The starting design is a nanobody (VHH) that sits against a mostly helical face of its target, a putative bacterial nucleic acid-binding protein containing a PIN domain.

Target sequence: MKIVSNTGPIIALAKIGKLGLLKEIAPEVLIPLTIYRELFAKVGRESQVIDQALADFMRVTEVKEIDPVITIAIAGLDEGEKQAIALASTFSEELVLLLDDRAGRRVAQKLGFSTTGSIGVLLRLKEKGAIENVGLLLSEMRDRGYWLDDKVIEVAKRLAGEND

Starting nanobody: EVQLVESGGGVVQPGGSLRLSCVASRITVSDSDMAWYRQTPGNQRDWLATIFSNGRIKYADSVKGRFTVSRDNAKNTVYLQMNSLRPEDTALYYCRDIVRNYWGQGTLVTVSS

Co-folded model of the target and the binder:
Amino acid sequence: MKIVSNTGPIIALAKIGKLGLLKEIAPEVLIPLTIYRELFAKVGRESQVIDQALADFMRVTEVKEIDPVITIAIAGLDEGEKQAIALASTFSEELVLLLDDRAGRRVAQKLGFSTTGSIGVLLRLKEKGAIENVGLLLSEMRDRGYWLDDKVIEVAKRLAGEND
Amino acid sequence: EVQLVESGGGVVQPGGSLRLSCVASRITVSDSDMAWYRQTPGNQRDWLATIFSNGRIKYADSVKGRFTVSRDNAKNTVYLQMNSLRPEDTALYYCRDIVRNYWGQGTLVTVSS
Repeated sequence: MKIVSNTGPIIALAKIGKLGLLKEIAPEVLIPLTIYRELFAKVGRESQVIDQALADFMRVTEVKEIDPVITIAIAGLDEGEKQAIALASTFSEELVLLLDDRAGRRVAQKLGFSTTGSIGVLLRLKEKGAIENVGLLLSEMRDRGYWLDDKVIEVAKRLAGEND
Repeated sequence: EVQLVESGGGVVQPGGSLRLSCVASRITVSDSDMAWYRQTPGNQRDWLATIFSNGRIKYADSVKGRFTVSRDNAKNTVYLQMNSLRPEDTALYYCRDIVRNYWGQGTLVTVSS
């Protein structure tokens, strides 16, 4: 099973020091080439952590020729979501799209893809015993600049079985 | 098929220097994003540096100032110049085409007295 992601969830997990735990969920995580190249224009700590993950469980992949049905379906999405869904559409095997934006997830689901987000990843990691506290990690993500609504954090804490 | 062949490894004393070469076939290094990694026994590979197709270079903090990446487009070769070598730099060194995901077989660097 593969994960295909845009850059937002990758950066979010890197900022809280949990990017490496993605391999507990999937042996391989793919990001589209054009999204990766935009990242290297922004020299910073998150870029180095991503380069290290590329030695292990992450791959950068070119998006090749895609089905016109896919092209039409994704036309209204932002570029990161377009590229992630387009890349996923080139594989015949089972995969999960890691997308944090609701619009991208809805389009991907209509096209028949399994989807998750950064919060879904943390919930799964807690279920596997790889992390202890989802709410704390979400607070750290927000403290480090990742946008998260208070209501979303509270729902995630309830789903994780974390009171308060 | 793409082949990446590293060379230039060997035994060197602490404080010494080595230059590694990565000769590529069936790709053009100037059109590729090329990287250097190293691996010690029992550990995963560590990223060291990337030279992008547009010529921009990134280094890991652990080697910045001591290691320099360059390329020679006429020889289709990427280089890693390693200075001020330490025993901790002892490893198997690999070059890689990031996008095509081709790795060389590696060249061994041993830093010891």

Every structure and every effect on binding described here is computed, not measured. Residues are numbered sequentially along each chain, not by an antibody scheme.

In CDR1, the binder's Asp33 pairs with target Arg37. In CDR2, Phe52, Arg56 and Lys58 gather around target Phe40, and Lys58 also pairs with target Asp51. CDR3 lies along target Leu33, Leu54, Arg59 and Val60. The binder's framework takes part too, meeting the target helix that carries Gln48, Asp51, Gln52 and Ala55. Each round makes one substitution in the best binder so far, called the reference.

Round 1. Binder Asn54, in CDR2, has no consistent contact with the target. What does p.Asn54Trp do?

Prediction: The substitution is expected to help, and the variant becomes the reference. Trp54 rests against target Arg37, and binder Phe52 gains contact with the same arginine. Aromatic faces suit the flat, positively charged end of an arginine, which probably explains the gain.

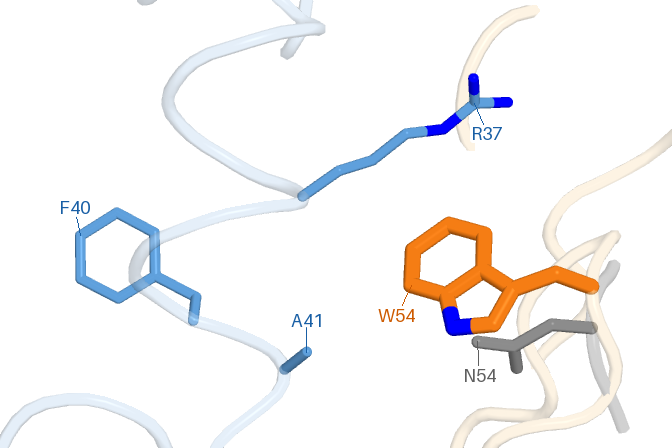
The p.Asn54Trp site, with the old side chain in gray, the new one in orange, and target Arg37, Phe40 and Ala41 in blue. The close-ups each come from a single predicted structure, whose polar contacts are dashed; a bond that most other predictions lack is treated as absent in the text.

Round 2. Binder Lys58, in CDR2, lies against target Phe40, hydrogen-bonds to target Ser47 and forms a salt bridge with target Asp51. How does p.Lys58Val fare?

Prediction: It is strongly disfavored by the calculation, and Lys58 stays. No reliable arrangement of the complex emerges. Valine is short and uncharged, so the likely cost is the loss of lysine's polar interactions.

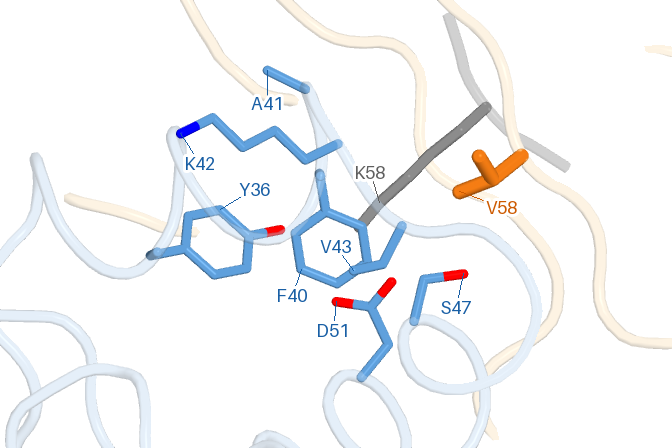
The p.Lys58Val site among target residues including Phe40, Ser47 and Asp51.

Round 3. Binder Arg96, in CDR3, hydrogen-bonds to the backbone of target Leu54 and lies near target Arg59. What follows from p.Arg96Tyr?

Prediction: This variant comes out far ahead, so the reference now carries Trp54 and Tyr96. The tyrosine and binder Ile98 both settle against target Leu54. Hydrogen bonds are lost from binder Lys58 to target Ser47 and from binder Asp61 to target Gln48. Replacing a repulsion between two positive charges with nonpolar contact plausibly outweighs those losses.

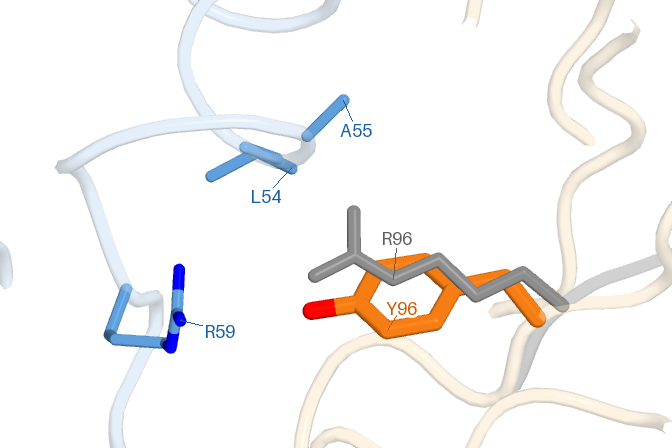
The p.Arg96Tyr site beside target Leu54, Ala55 and Arg59.

Round 4. Binder Thr50, in CDR2, only grazes target Tyr36 and Asp51. What is the effect of p.Thr50Tyr?

Prediction: The change is computed to be highly unfavorable and is dropped. The binder cannot be placed with confidence, so there are no new contacts to read. A lightly touching residue need not have spare room around it, and a tyrosine ring may be too large here.

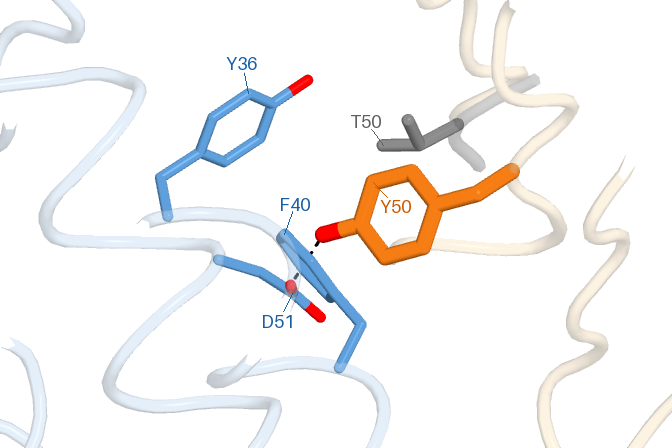
The p.Thr50Tyr site with target Tyr36, Phe40 and Asp51.

Round 5. Binder Asn101, in CDR3, leans on target Arg59 and hydrogen-bonds to it. How does p.Asn101Ser compare?

Prediction: Serine comes out behind, and the reference stands. It only brushes target Arg59. Binder Arg56 loses its packing with target Phe40, as do binder Tyr96 and Ile98 with target Leu54, although binder Lys58 regains its hydrogen bond to target Ser47. Serine is probably too short to engage the arginine as the asparagine amide does.

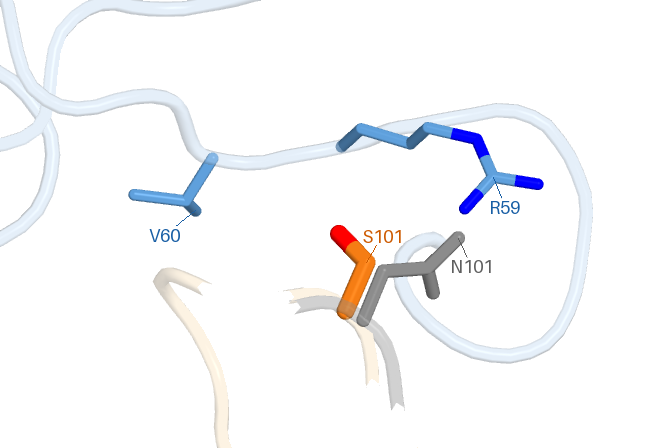
The p.Asn101Ser site next to target Arg59 and Val60.

Round 6. Binder Tyr96 rests against target Leu54. What happens with p.Tyr96Phe, which removes its hydroxyl?

Prediction: The change is computed to be about neutral, and Tyr96 is kept. Phe96 makes only marginal contact with target Leu54. This suggests that the gain in round 3 owes more to exchanging a positive charge for an uncharged ring than to the hydroxyl or the exact fit.

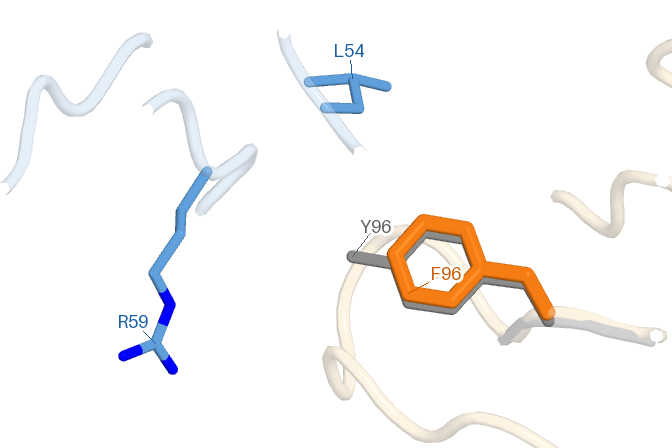
The p.Tyr96Phe site with target Leu54 and Arg59.

Round 7. Binder Ile98, in CDR3, nestles among target Tyr36, Leu54 and Val60. Where does p.Ile98Thr leave the design?

Prediction: It falls far behind in the prediction, without a dependable docked position, and Ile98 remains. Threonine branches like isoleucine but is smaller and polar. It would presumably cover less of this hydrophobic patch while bringing in a hydroxyl that is costly to bury.

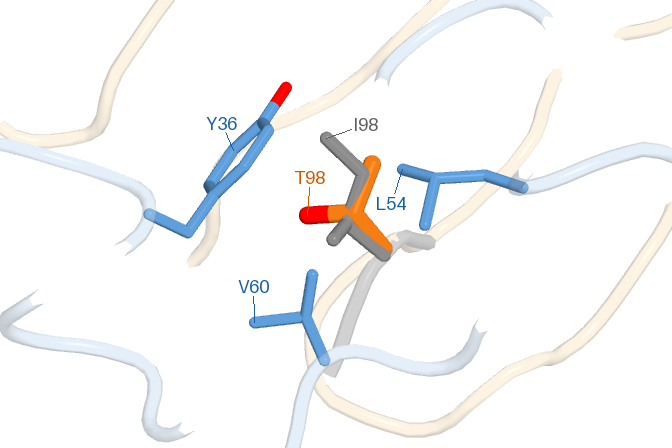
The p.Ile98Thr variant laid onto the reference pose, with target Tyr36, Leu54 and Val60.

Round 8. Binder Asp33, in CDR1, forms a salt bridge with target Arg37. What does p.Asp33Ser bring?

Prediction: It is expected to hurt badly and is not carried forward. How this variant would sit on the target is uncertain. Serine can hydrogen-bond but cannot balance the arginine's charge, which points to the salt bridge as an anchor.

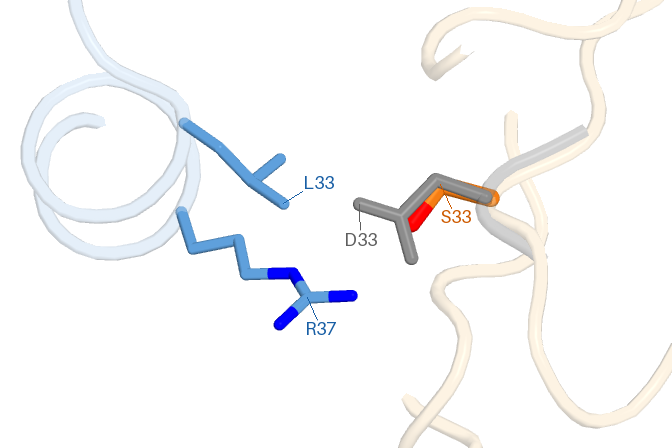
The p.Asp33Ser variant overlaid on the reference pose, with target Leu33 and Arg37.

Round 9. Binder Phe52, in CDR2, presses against target Tyr36 and Arg37. How does the design respond to p.Phe52Arg?

Prediction: The calculation strongly disfavors it, so Phe52 stays. Arg52 finds several target partners, with a hydrogen bond to Tyr36, packing against Phe40 and a salt bridge to Asp51. Binder Asp33 and Val99 also pick up contacts with target Tyr36. However, target Arg37 loses both its salt bridge to binder Asp33 and its contact with binder Trp54, and binder Arg56 comes off target Phe40. The new interactions apparently cannot repay the breakup of the cluster around target Arg37.

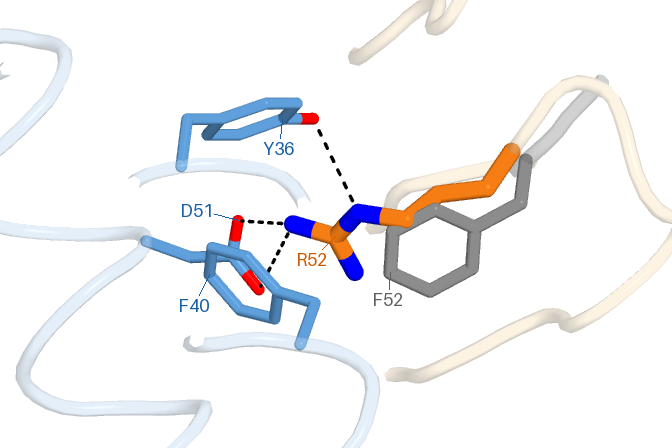
The p.Phe52Arg site, with the old binder laid onto the new pose beside target Tyr36, Phe40 and Asp51.

Round 10. Binder Thr50 lightly touches target Tyr36 and Asp51. What comes of p.Thr50Glu?

Prediction: Glutamate is computed to be very unfavorable, giving no trustworthy model of the complex, and the reference is unchanged. Its charge may repel target Asp51. Since uncharged tyrosine also does poorly, limited space is the simpler explanation for both.

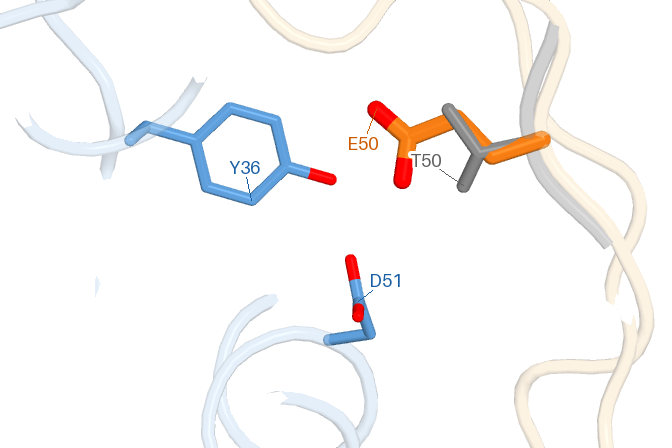
The p.Thr50Glu variant placed on the reference pose, with target Tyr36 and Asp51.

Round 11. Binder Tyr59, in CDR2, makes no lasting contact with the target. What does p.Tyr59Phe do?

Prediction: The two designs come out roughly level, and Tyr59 is retained. Phe59 just skims target Gln48, and a hydrogen bond appears between binder Gln44 and target Asp56 without evident benefit. The hydroxyl seems to matter little at this peripheral position.

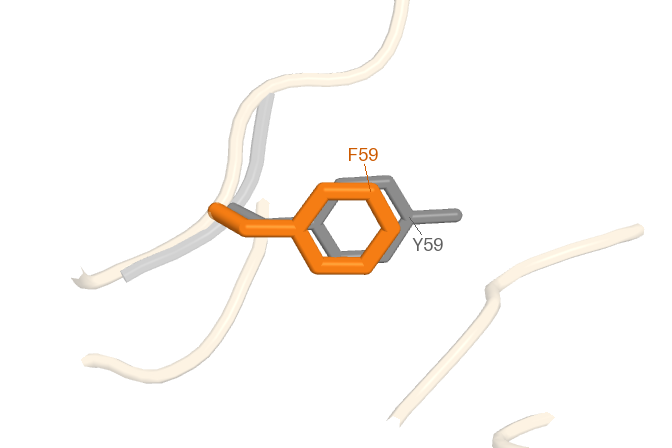
The p.Tyr59Phe site, with no target residue close enough to be drawn.

Round 12. Binder Arg56, in CDR2, lies against target Phe40. How does p.Arg56Phe turn out?

Prediction: The substitution is expected to hurt, and Arg56 stays. The new ring scarcely meets target Phe40. Binder Tyr96 also loses its packing with target Leu54, while binder Asp61 regains a hydrogen bond to target Gln48. A long, flexible, positively charged side chain may reach the target's aromatic face more easily than a rigid ring can.

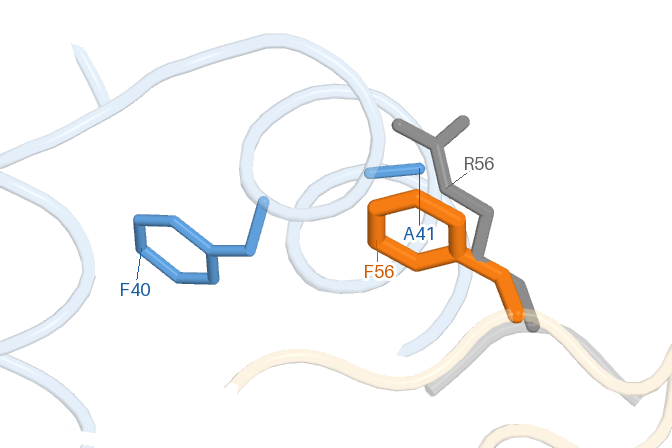
The p.Arg56Phe site near target Phe40 and Ala41.

Round 13. Binder Asp33 pairs with target Arg37. What is the result of p.Asp33Thr?

Prediction: Threonine comes out far behind and is set aside, with the binder's placement unresolved. Like serine, it offers a hydroxyl in place of a carboxylate, strengthening the inference that this position needs negative charge.

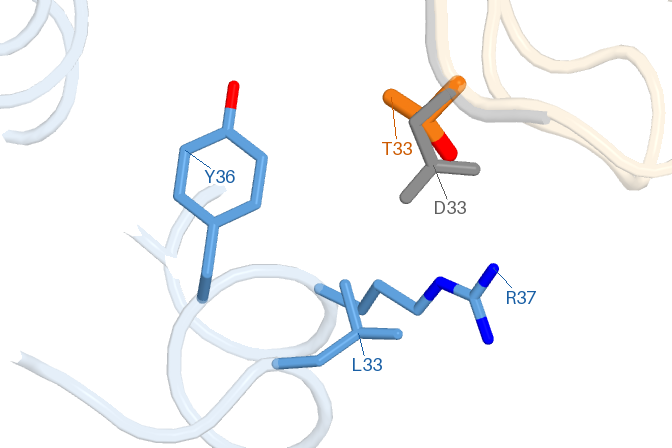
The p.Asp33Thr variant laid onto the reference pose, with target Leu33, Tyr36 and Arg37.

Round 14. Binder Ile98 contacts target Tyr36, Leu54 and Val60. How does p.Ile98Asp fare?

Prediction: It is heavily disfavored by the calculation, which finds no convincing bound arrangement, and Ile98 is kept. Burying a carboxylate among nonpolar side chains costs it its favorable contacts with water. Together with the threonine result, this suggests that the patch needs a hydrophobic partner.

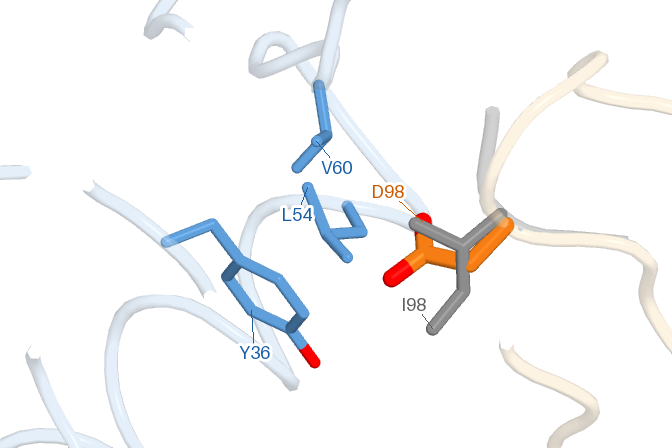
The p.Ile98Asp variant overlaid on the reference pose, with target Tyr36, Leu54 and Val60.

Round 15. In the reference, which now has Tyr96, binder Lys58 touches target Phe40 and forms a salt bridge with target Asp51. What does p.Lys58Val do in this setting?

Prediction: It is computed to be unfavorable, though less severely than in round 2, and Lys58 stays. Val58 still meets target Phe40, but the salt bridge is gone. Binder Trp47 and Thr50 now hydrogen-bond to target Asp51, and binder Phe52 gains contact with target Phe40 as binder Arg56 loses it. The missing charge pair is the likely cost in both rounds, perhaps cushioned here by the change at binder position 96.

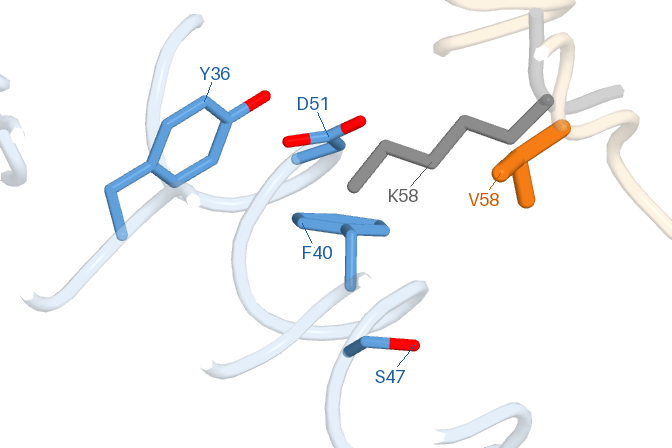
The p.Lys58Val site with target Tyr36, Phe40, Ser47 and Asp51.

The best design overall is p.Asn54Trp/p.Arg96Tyr. It comes out far ahead of the starting nanobody in the prediction, and its interface is modelled with confidence.

Final nanobody: EVQLVESGGGVVQPGGSLRLSCVASRITVSDSDMAWYRQTPGNQRDWLATIFSWGRIKYADSVKGRFTVSRDNAKNTVYLQMNSLRPEDTALYYCYDIVRNYWGQGTLVTVSS

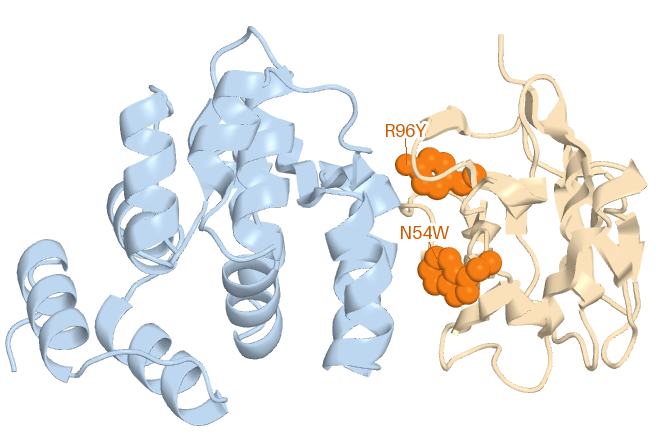
The whole final complex, with the target in pale blue, the binder in pale orange and the side chains of p.Asn54Trp/p.Arg96Tyr as orange spheres.

Against this target, the predictions favor a binder that surrounds target Arg37 with a negative charge at position 33 and aromatic rings at 52 and 54. They favor a hydrophobic side chain at binder position 98 for the patch of target Tyr36, Leu54 and Val60, with an uncharged ring, tyrosine or phenylalanine, nearby at 96. Long, positive side chains are preferred at binder positions 56 and 58, where both meet target Phe40 and the lysine pairs with target Asp51. Asparagine at binder position 101 suits target Arg59. The binder's framework residues Tyr37, Arg45, Trp47, Asp61 and Trp103 also make contact, but no round tests them.

The predictions argue against a positive charge at binder position 52 or 96, polar side chains at 98, removing the charge at 33 or 58, and larger residues in place of Thr50. They also favor preserving the contacts around target Arg37 over trading them for new ones elsewhere.